Q: How does a binder grip a site made largely of loops, where exposed backbone needs hydrogen bonds and charged side chains lie beside aromatic rings? The target is a MaoC family dehydratase from Chryseobacterium.

Target sequence: MITINSFDEYSSFVGKIIGTSDWHLVDQEQINKFAEATLDYQWIHVDKQKAESEGPFKSTIAHGYLLISLIPYLWKQIADVRNVKMEINYGIENFKFGQAVPVNSLIKLQATIKSVNNLKGTVKVIVEAKLFIKDYAKPAYVGDVVFLYHFI

Starting minibinder, 88 residues: MTKEEKTKKLIKDLKQSIRSVFMIPPEFLDEDEREVYDLLKEQYDAKELDLKKLKKVLKKAKKVFKESKKIVKMMDEAIKLINELLAQ

The predicted pose of the binder on its target:
């Protein structure tokens, strides 16, 4: 985990991979809670018997949007941004899903700083989010997350 | 279970074992991975499976996808099912 205290420090990381999260287990309980919260009960996510016998992964799989929704949690394991009056999850852009994530997989977020711009006191940061899956070479997704900050 | 029922089940399990590769979008694949993807898809989409040709493609696929231990395991399972079908 790195510490970032200012706009200037953030800017010094542009173009760099700043780190990865810890491994996170995506279990069936988490998938089922997300299905319940989003009303997305598609059988490939929640029906163990059908997913194992008929699905292409011989298991249930996580919702792609569950994996995106975990970004704020995983991001805080990579970067501790300090001296902040305001922090906003402003947007997500250009996400493409790759390898499906079977239940009980371990996932890990890698963050790359793509840009840091000061827009009249609001600092706009674009971070490339790449989600790795243990024992798979291809990521679950690659995309951009946009944060807004006001530093003290 | 009859020989016909066993054969039908083995073919279903074989197709299930290789289907996960087609769920990776081609833009995530390098040139060698894409070549194997196309060969597997051609065999998967064929009206009649050529088990010997498919086995050869799966062996090549294991080498190309070697960094994905989970995919290699599924290809090993597919090869095992092909061997069972060929032994009938």
């Amino acid at each position: 985990m790195i510490t970032i205290n200012s706009f200037d420090e953030y800017s010094s990381f542009v173009g760099k991979i700043i780190g990865t999260s810890d491994w996170h287990l995506v279990d069936q309980e988490q998938i089922n809670k997300f299905a319940e919260a989003t009303l997305d009960y598609q059988w490939i996510h929640v029906d163990k018997q059908k997913a194992e016998s008929e699905g292409p992964f011989k298991s249930t799989i996580a919702h792609g949007y569950l994996l995106i929704s975990l970004i704020p949690y995983l991001w805080k394991q990579i970067a501790d941004v300090r001296n902040v009056k305001m922090e906003i999850n402003y947007g997500i852009e250009n996400f493409k899903f790759g390898q499906a994530v079977p239940v009980n997989s371990l996932i890990k977020l890698q963050a790359t700083i793509k840009s840091v711009n000061n827009l009249k006191g609001t600092v706009k940061v674009i971070v490339e989010a790449k989600l790795f899956i243990k024992d798979y070479a291809k990521p679950a997704y690659v995309g951009d997350v946009v944060f807004l900050y006001h530093f003290i | 279970m009859t020989k016909e029922e066993k054969t039908k089940k083995l073919i279903k399990d074989l197709k299930q074992s290789i289907r996960s590769v087609f769920m990776i979008p081609p833009e995530f694949l390098d040139e060698d991975e894409r070549e194997v993807y196309d060969l597997l898809k051609e065999q998967y989409d064929a009206k009649e499976l050529d088990l010997k040709k498919l086995k050869k493609v799966l062996k090549k696929a294991k080498k190309v996808f070697k960094e994905s231990k989970k995919i290699v395991k599924m290809m090993d399972e597919a090869i095992k099912l092909i061997n069972e079908l060929l032994a009938q």

A: It has to match polar groups while covering nonpolar ones. Every structure and outcome here is computed, with effects inferred by comparing predicted interfaces, and none is measured.

Q: What does M74→F do? This methionine in binder helix 4 rests against the target's F57.

A: The modelled interface improves, and F74 joins the running best. It reaches target K58 as well as F57, probably because a ring offers a broader packing surface.

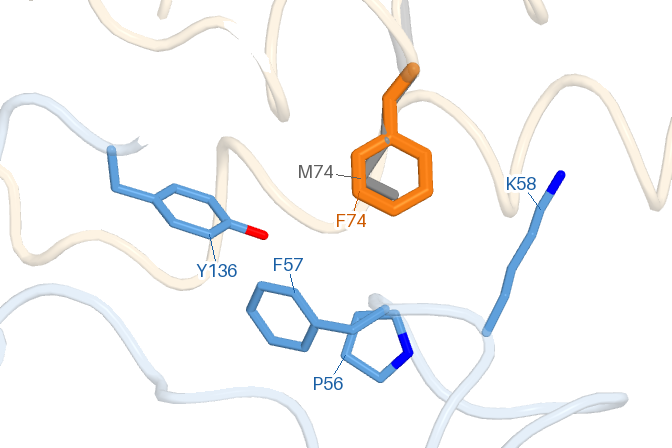
M74→F near target F57 and K58, with the old side chain gray, the new one orange and target residues blue. In every panel, a dashed line is a polar contact in that particular model; only those that persist from model to model count as bonds in the text.

Q: And K70→I? This helix 4 lysine touches target D135 and Y136, with a backbone hydrogen bond to D135.

A: The modelled interaction gets much weaker. I70 retains only Y136, which binder I71 stops touching, although binder K69 gains a salt bridge to D135. A beta-branched residue may fit poorly near the helix's start.

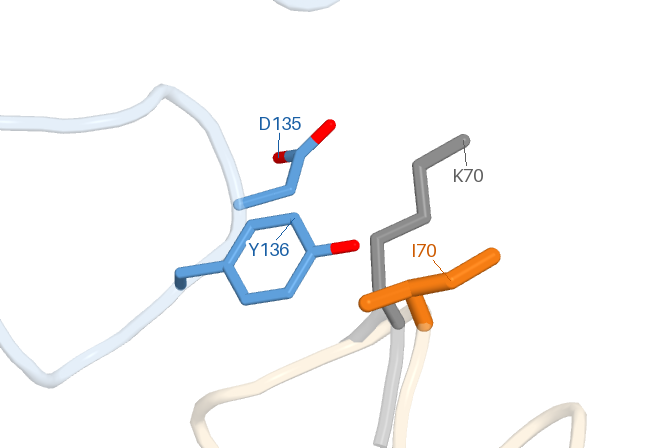
K70→I beside target D135 and Y136.

Q: Binder Q16, in helix 1, hydrogen-bonds to the target backbone at E52 and G55 and touches K58. What about Q16→F?

A: The design is predicted to bind far more weakly, and its placement is uncertain. Phenylalanine's side chain cannot make those hydrogen bonds, a likely cause.

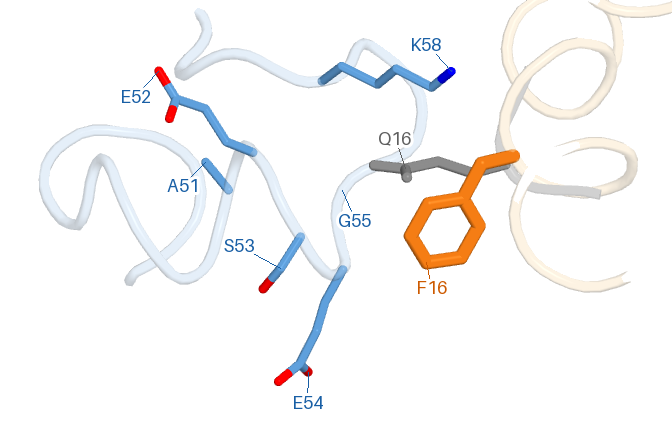
Q16→F near target E52, G55 and K58.

Q: I24→H changes a binder loop residue that only grazes target Q99. Does it matter?

A: The modelled interface deteriorates sharply, leaving no reliable binding geometry. So faint a contact does not explain the loss.

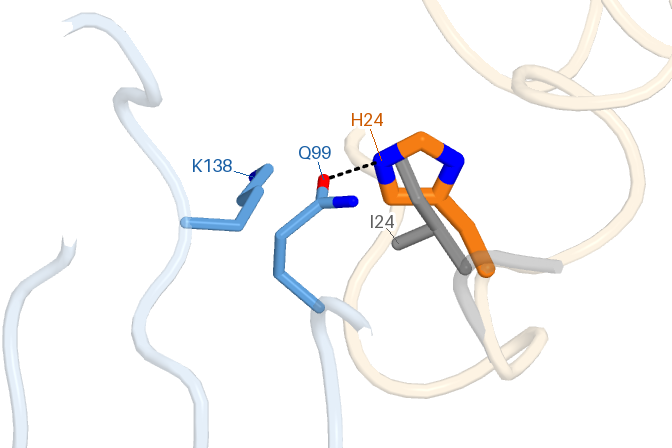
I24→H near target Q99 and K138.

Q: What about S17→E + E77→W? Target K58 has a hydrogen bond with binder S17 in helix 1 and a salt bridge with binder E77 in helix 4.

A: Predicted binding is much weaker, with no dependable arrangement. Tryptophan cannot form the salt bridge and glutamate may crowd the lysine, but their effects cannot be separated.

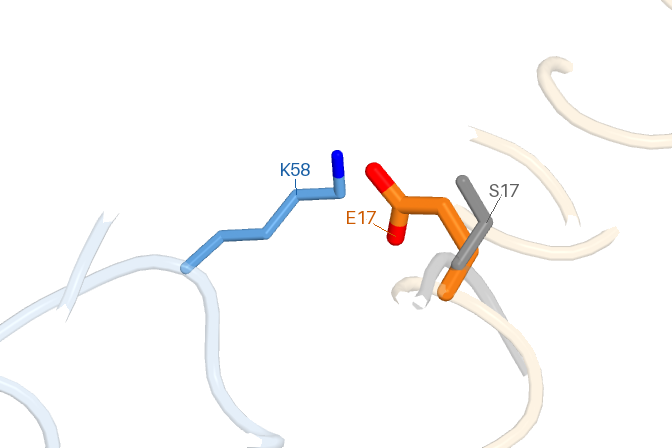
S17→E beside target K58.

Q: And D30→Q, where a binder loop brushes target K138?

A: The modelled interaction weakens greatly, and the binder cannot be placed with confidence. Losing a negative charge near lysine might contribute, though the contacts say little.

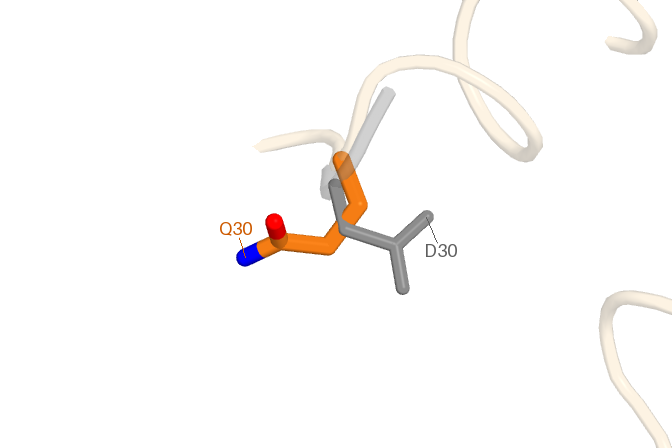
D30→Q laid onto the earlier design's pose, with no target residue close enough to draw.

Q: Binder M23 in helix 1 covers target P56 and F57. Binder loop residue F28 nestles among target K96, F97, G98 and P139, its backbone hydrogen-bonding to K138. What follows from M23→I + F28→Y?

A: The modelled interface deteriorates badly, and no trustworthy pose emerges. Branching at 23 or an added hydroxyl at 28 could disturb the packing.

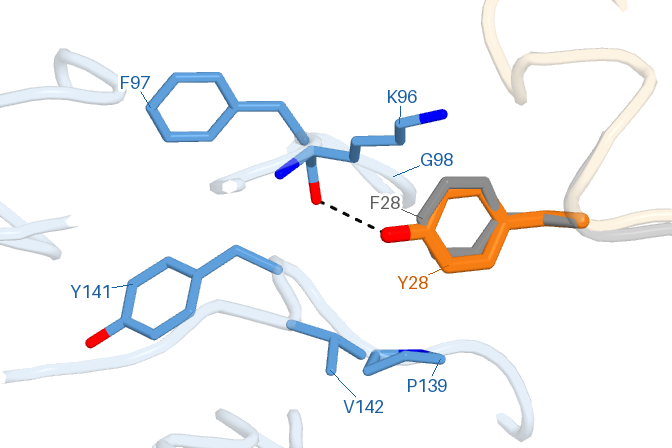
F28→Y among target K96, F97, G98 and P139.

Q: How does R19→N fare? This helix 1 arginine lies against target P56 and hydrogen-bonds to the backbone of E54.

A: It is predicted to bind more weakly. N19 still touches P56 but loses the hydrogen bond, probably for lack of reach.

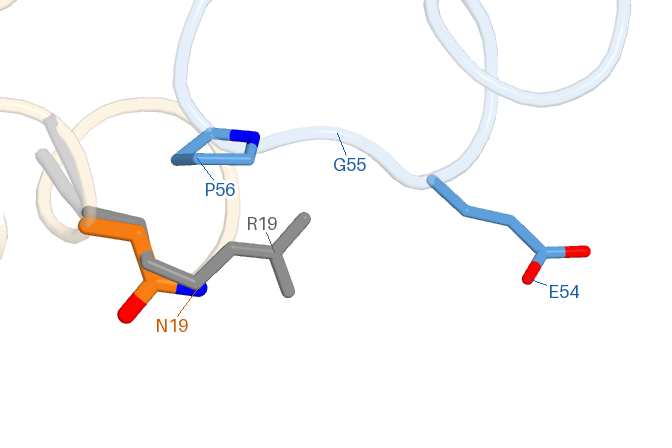
R19→N near target E54, G55 and P56.

Q: What does K70→P do at the binder's contact with target D135 and Y136?

A: The modelled interaction gets stronger, so P70 is carried forward with F74. Proline packs against both residues. Like isoleucine, it loses the backbone hydrogen bond and binder I71's contact, so neither seems essential. Keeping the D135 packing and stiffening the helix's first turn may make the difference.

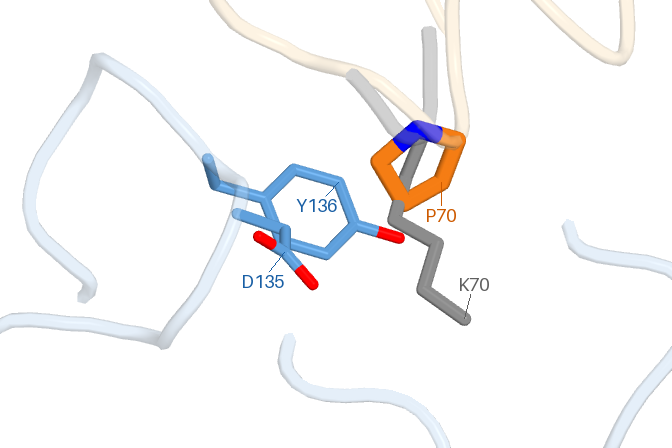
K70→P beside target D135 and Y136.

Q: And R19→Y, replacing the arginine that meets target E54 and P56?

A: The modelled interface deteriorates. Tyrosine keeps P56 but misses the E54 hydrogen bond, and its ring apparently does not compensate.

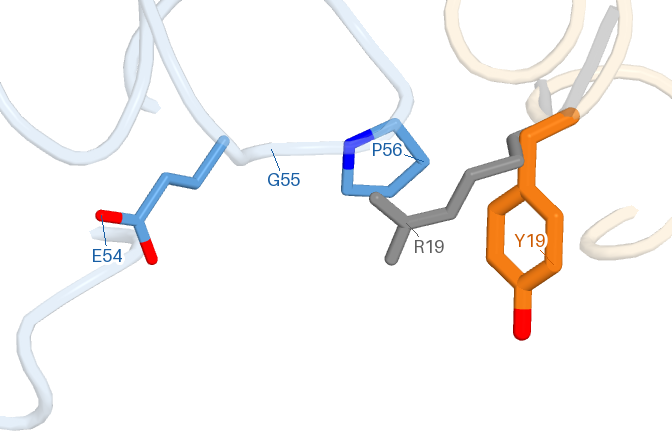
R19→Y near target E54, G55 and P56.

Q: Binder loop residue S68 touches target Y136 and hydrogen-bonds to the backbone of A137. What about S68→D?

A: Predicted binding is about the same, and serine stays. Aspartate keeps the A137 bond and forms a salt bridge with target K138. That lysine gains packing from binder L29 but loses its bond to binder F28's backbone, so the changes may cancel.

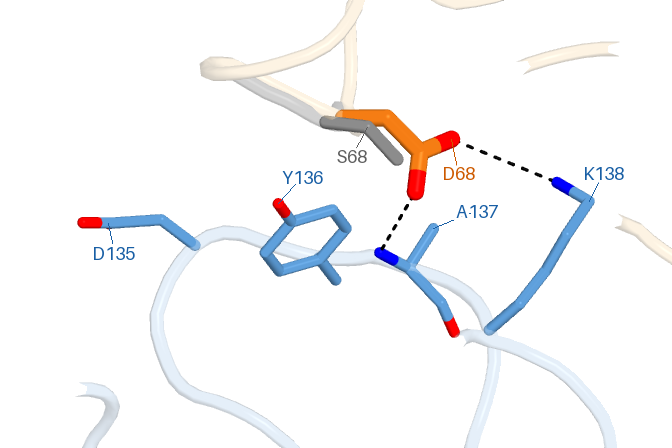
S68→D near target Y136, A137 and K138.

Q: What happens with I24→E + F28→I? In this binder loop, I24 skims target G98 and Q99, while F28 sits against K96, F97, G98 and P139.

A: The design is predicted to bind far more weakly, with its position unresolved. Losing the ring may leave a gap, and the new charge may be poorly accommodated, but neither mutation is isolated.

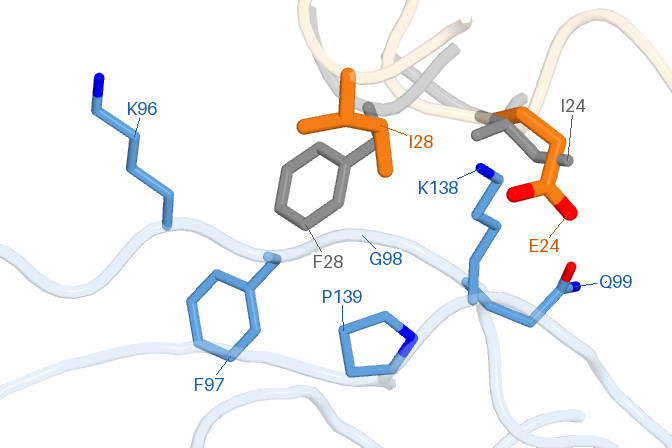
I24→E + F28→I laid onto the earlier design's pose, near target F97, G98, Q99 and P139.

Q: Does S17→N change anything at helix 1's hydrogen bond to target K58?

A: The modelled interaction holds roughly level, so S17 remains. Asparagine also bonds to K58, while binder E77's salt bridge disappears, suggesting that bridge is dispensable here.

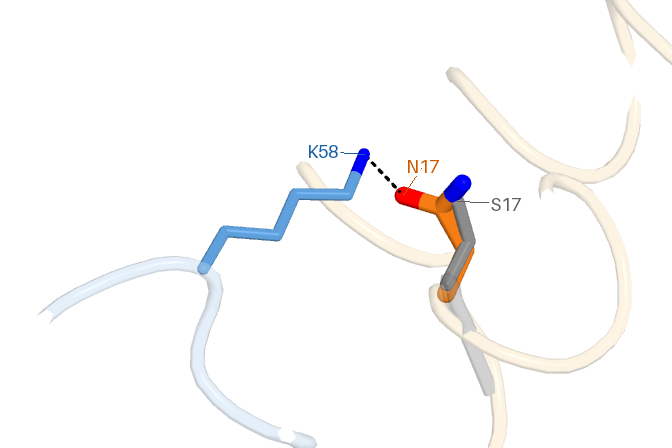
S17→N beside target K58.

Q: What about I24→A, shortening the side chain that skims target G98 and Q99?

A: The modelled interface deteriorates severely. Alanine makes no consistent target contact. With so little contact to lose, isoleucine may matter mainly in shaping the binder's own loop.

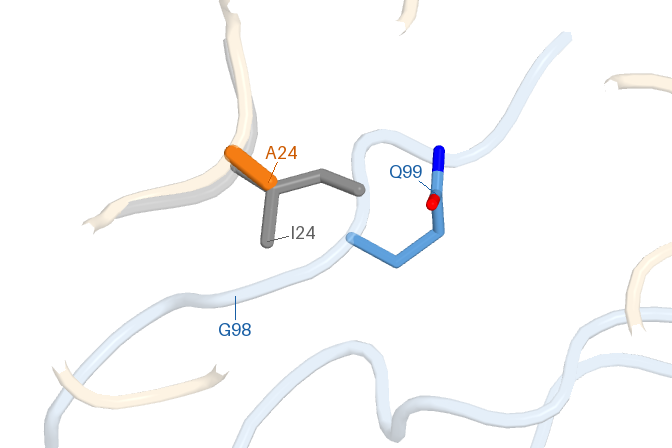
I24→A near target G98 and Q99.

Q: And I24→F, enlarging it at that same light contact?

A: Predicted binding weakens, though less than with alanine. The ring meets target G98, Q99 and K138, but binder P25 loses G98. The extra bulk may shift the loop.

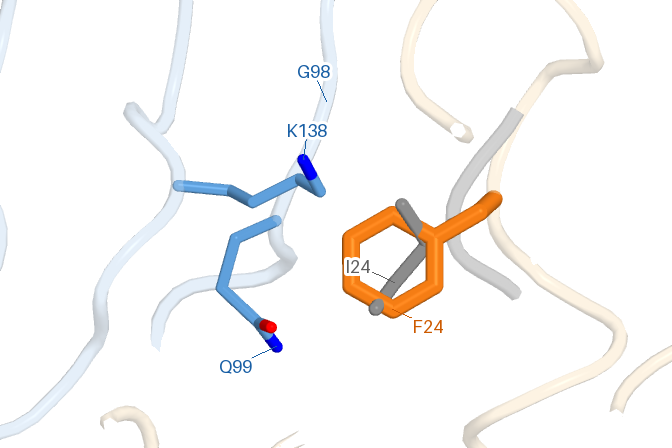
I24→F near target G98, Q99 and K138.

Q: What does R19→M + P25→S do? The helix 1 arginine meets target E54 and P56, and the loop proline rests on target G98.

A: The modelled interface improves, and both mutations are kept. M19 retains P56 without the E54 bond. S25 still touches G98 and hydrogen-bonds to the target backbone at F97 and G98, the latter through its own backbone. Binder Q16 gains packing against E54, and binder M23 gains packing and a backbone bond with target A100. Serine's hydroxyl and backbone NH, both absent in proline, may explain the gain, but neither mutation can be credited alone.

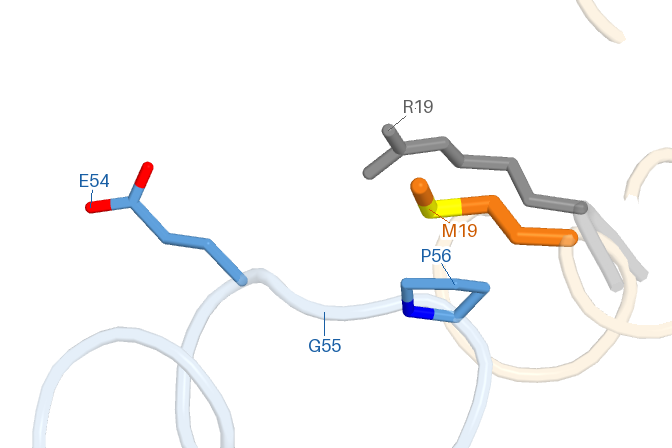
R19→M near target E54, G55 and P56.

Q: Which design is best overall?

A: The one carrying R19→M + P25→S + K70→P + M74→F. It is predicted to bind far more tightly than the start, with a confidently modelled interface.

Final sequence: MTKEEKTKKLIKDLKQSIMSVFMISPEFLDEDEREVYDLLKEQYDAKELDLKKLKKVLKKAKKVFKESKPIVKFMDEAIKLINELLAQ

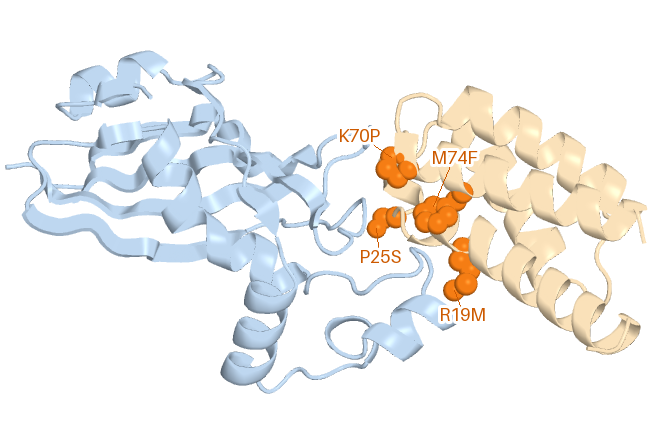
The final complex, with the target pale blue, the binder pale orange and side chains that differ from the start as orange spheres.

Q: What does this target want from a binder?

A: The predictions favor polar groups that pair with exposed target backbone: binder Q16 at target E52, S53 and G55, and binder S25, alongside M19, at target F97 and G98. They also favor fitted nonpolar packing, with binder M19 and M23 over target P56, binder F74 against target F57 and K58, binder F28 near target F97 and P139, and binder P70 against target D135 and Y136. Position 24 does best with isoleucine despite its light contact, while N17 and D68 are tolerated without benefit.

They disfavor phenylalanine at binder position 16, asparagine or tyrosine at 19, histidine, alanine or phenylalanine at 24, glutamine at 30 and isoleucine at 70. Replacing M23 or F28 also looks risky, though that evidence comes only from paired mutations.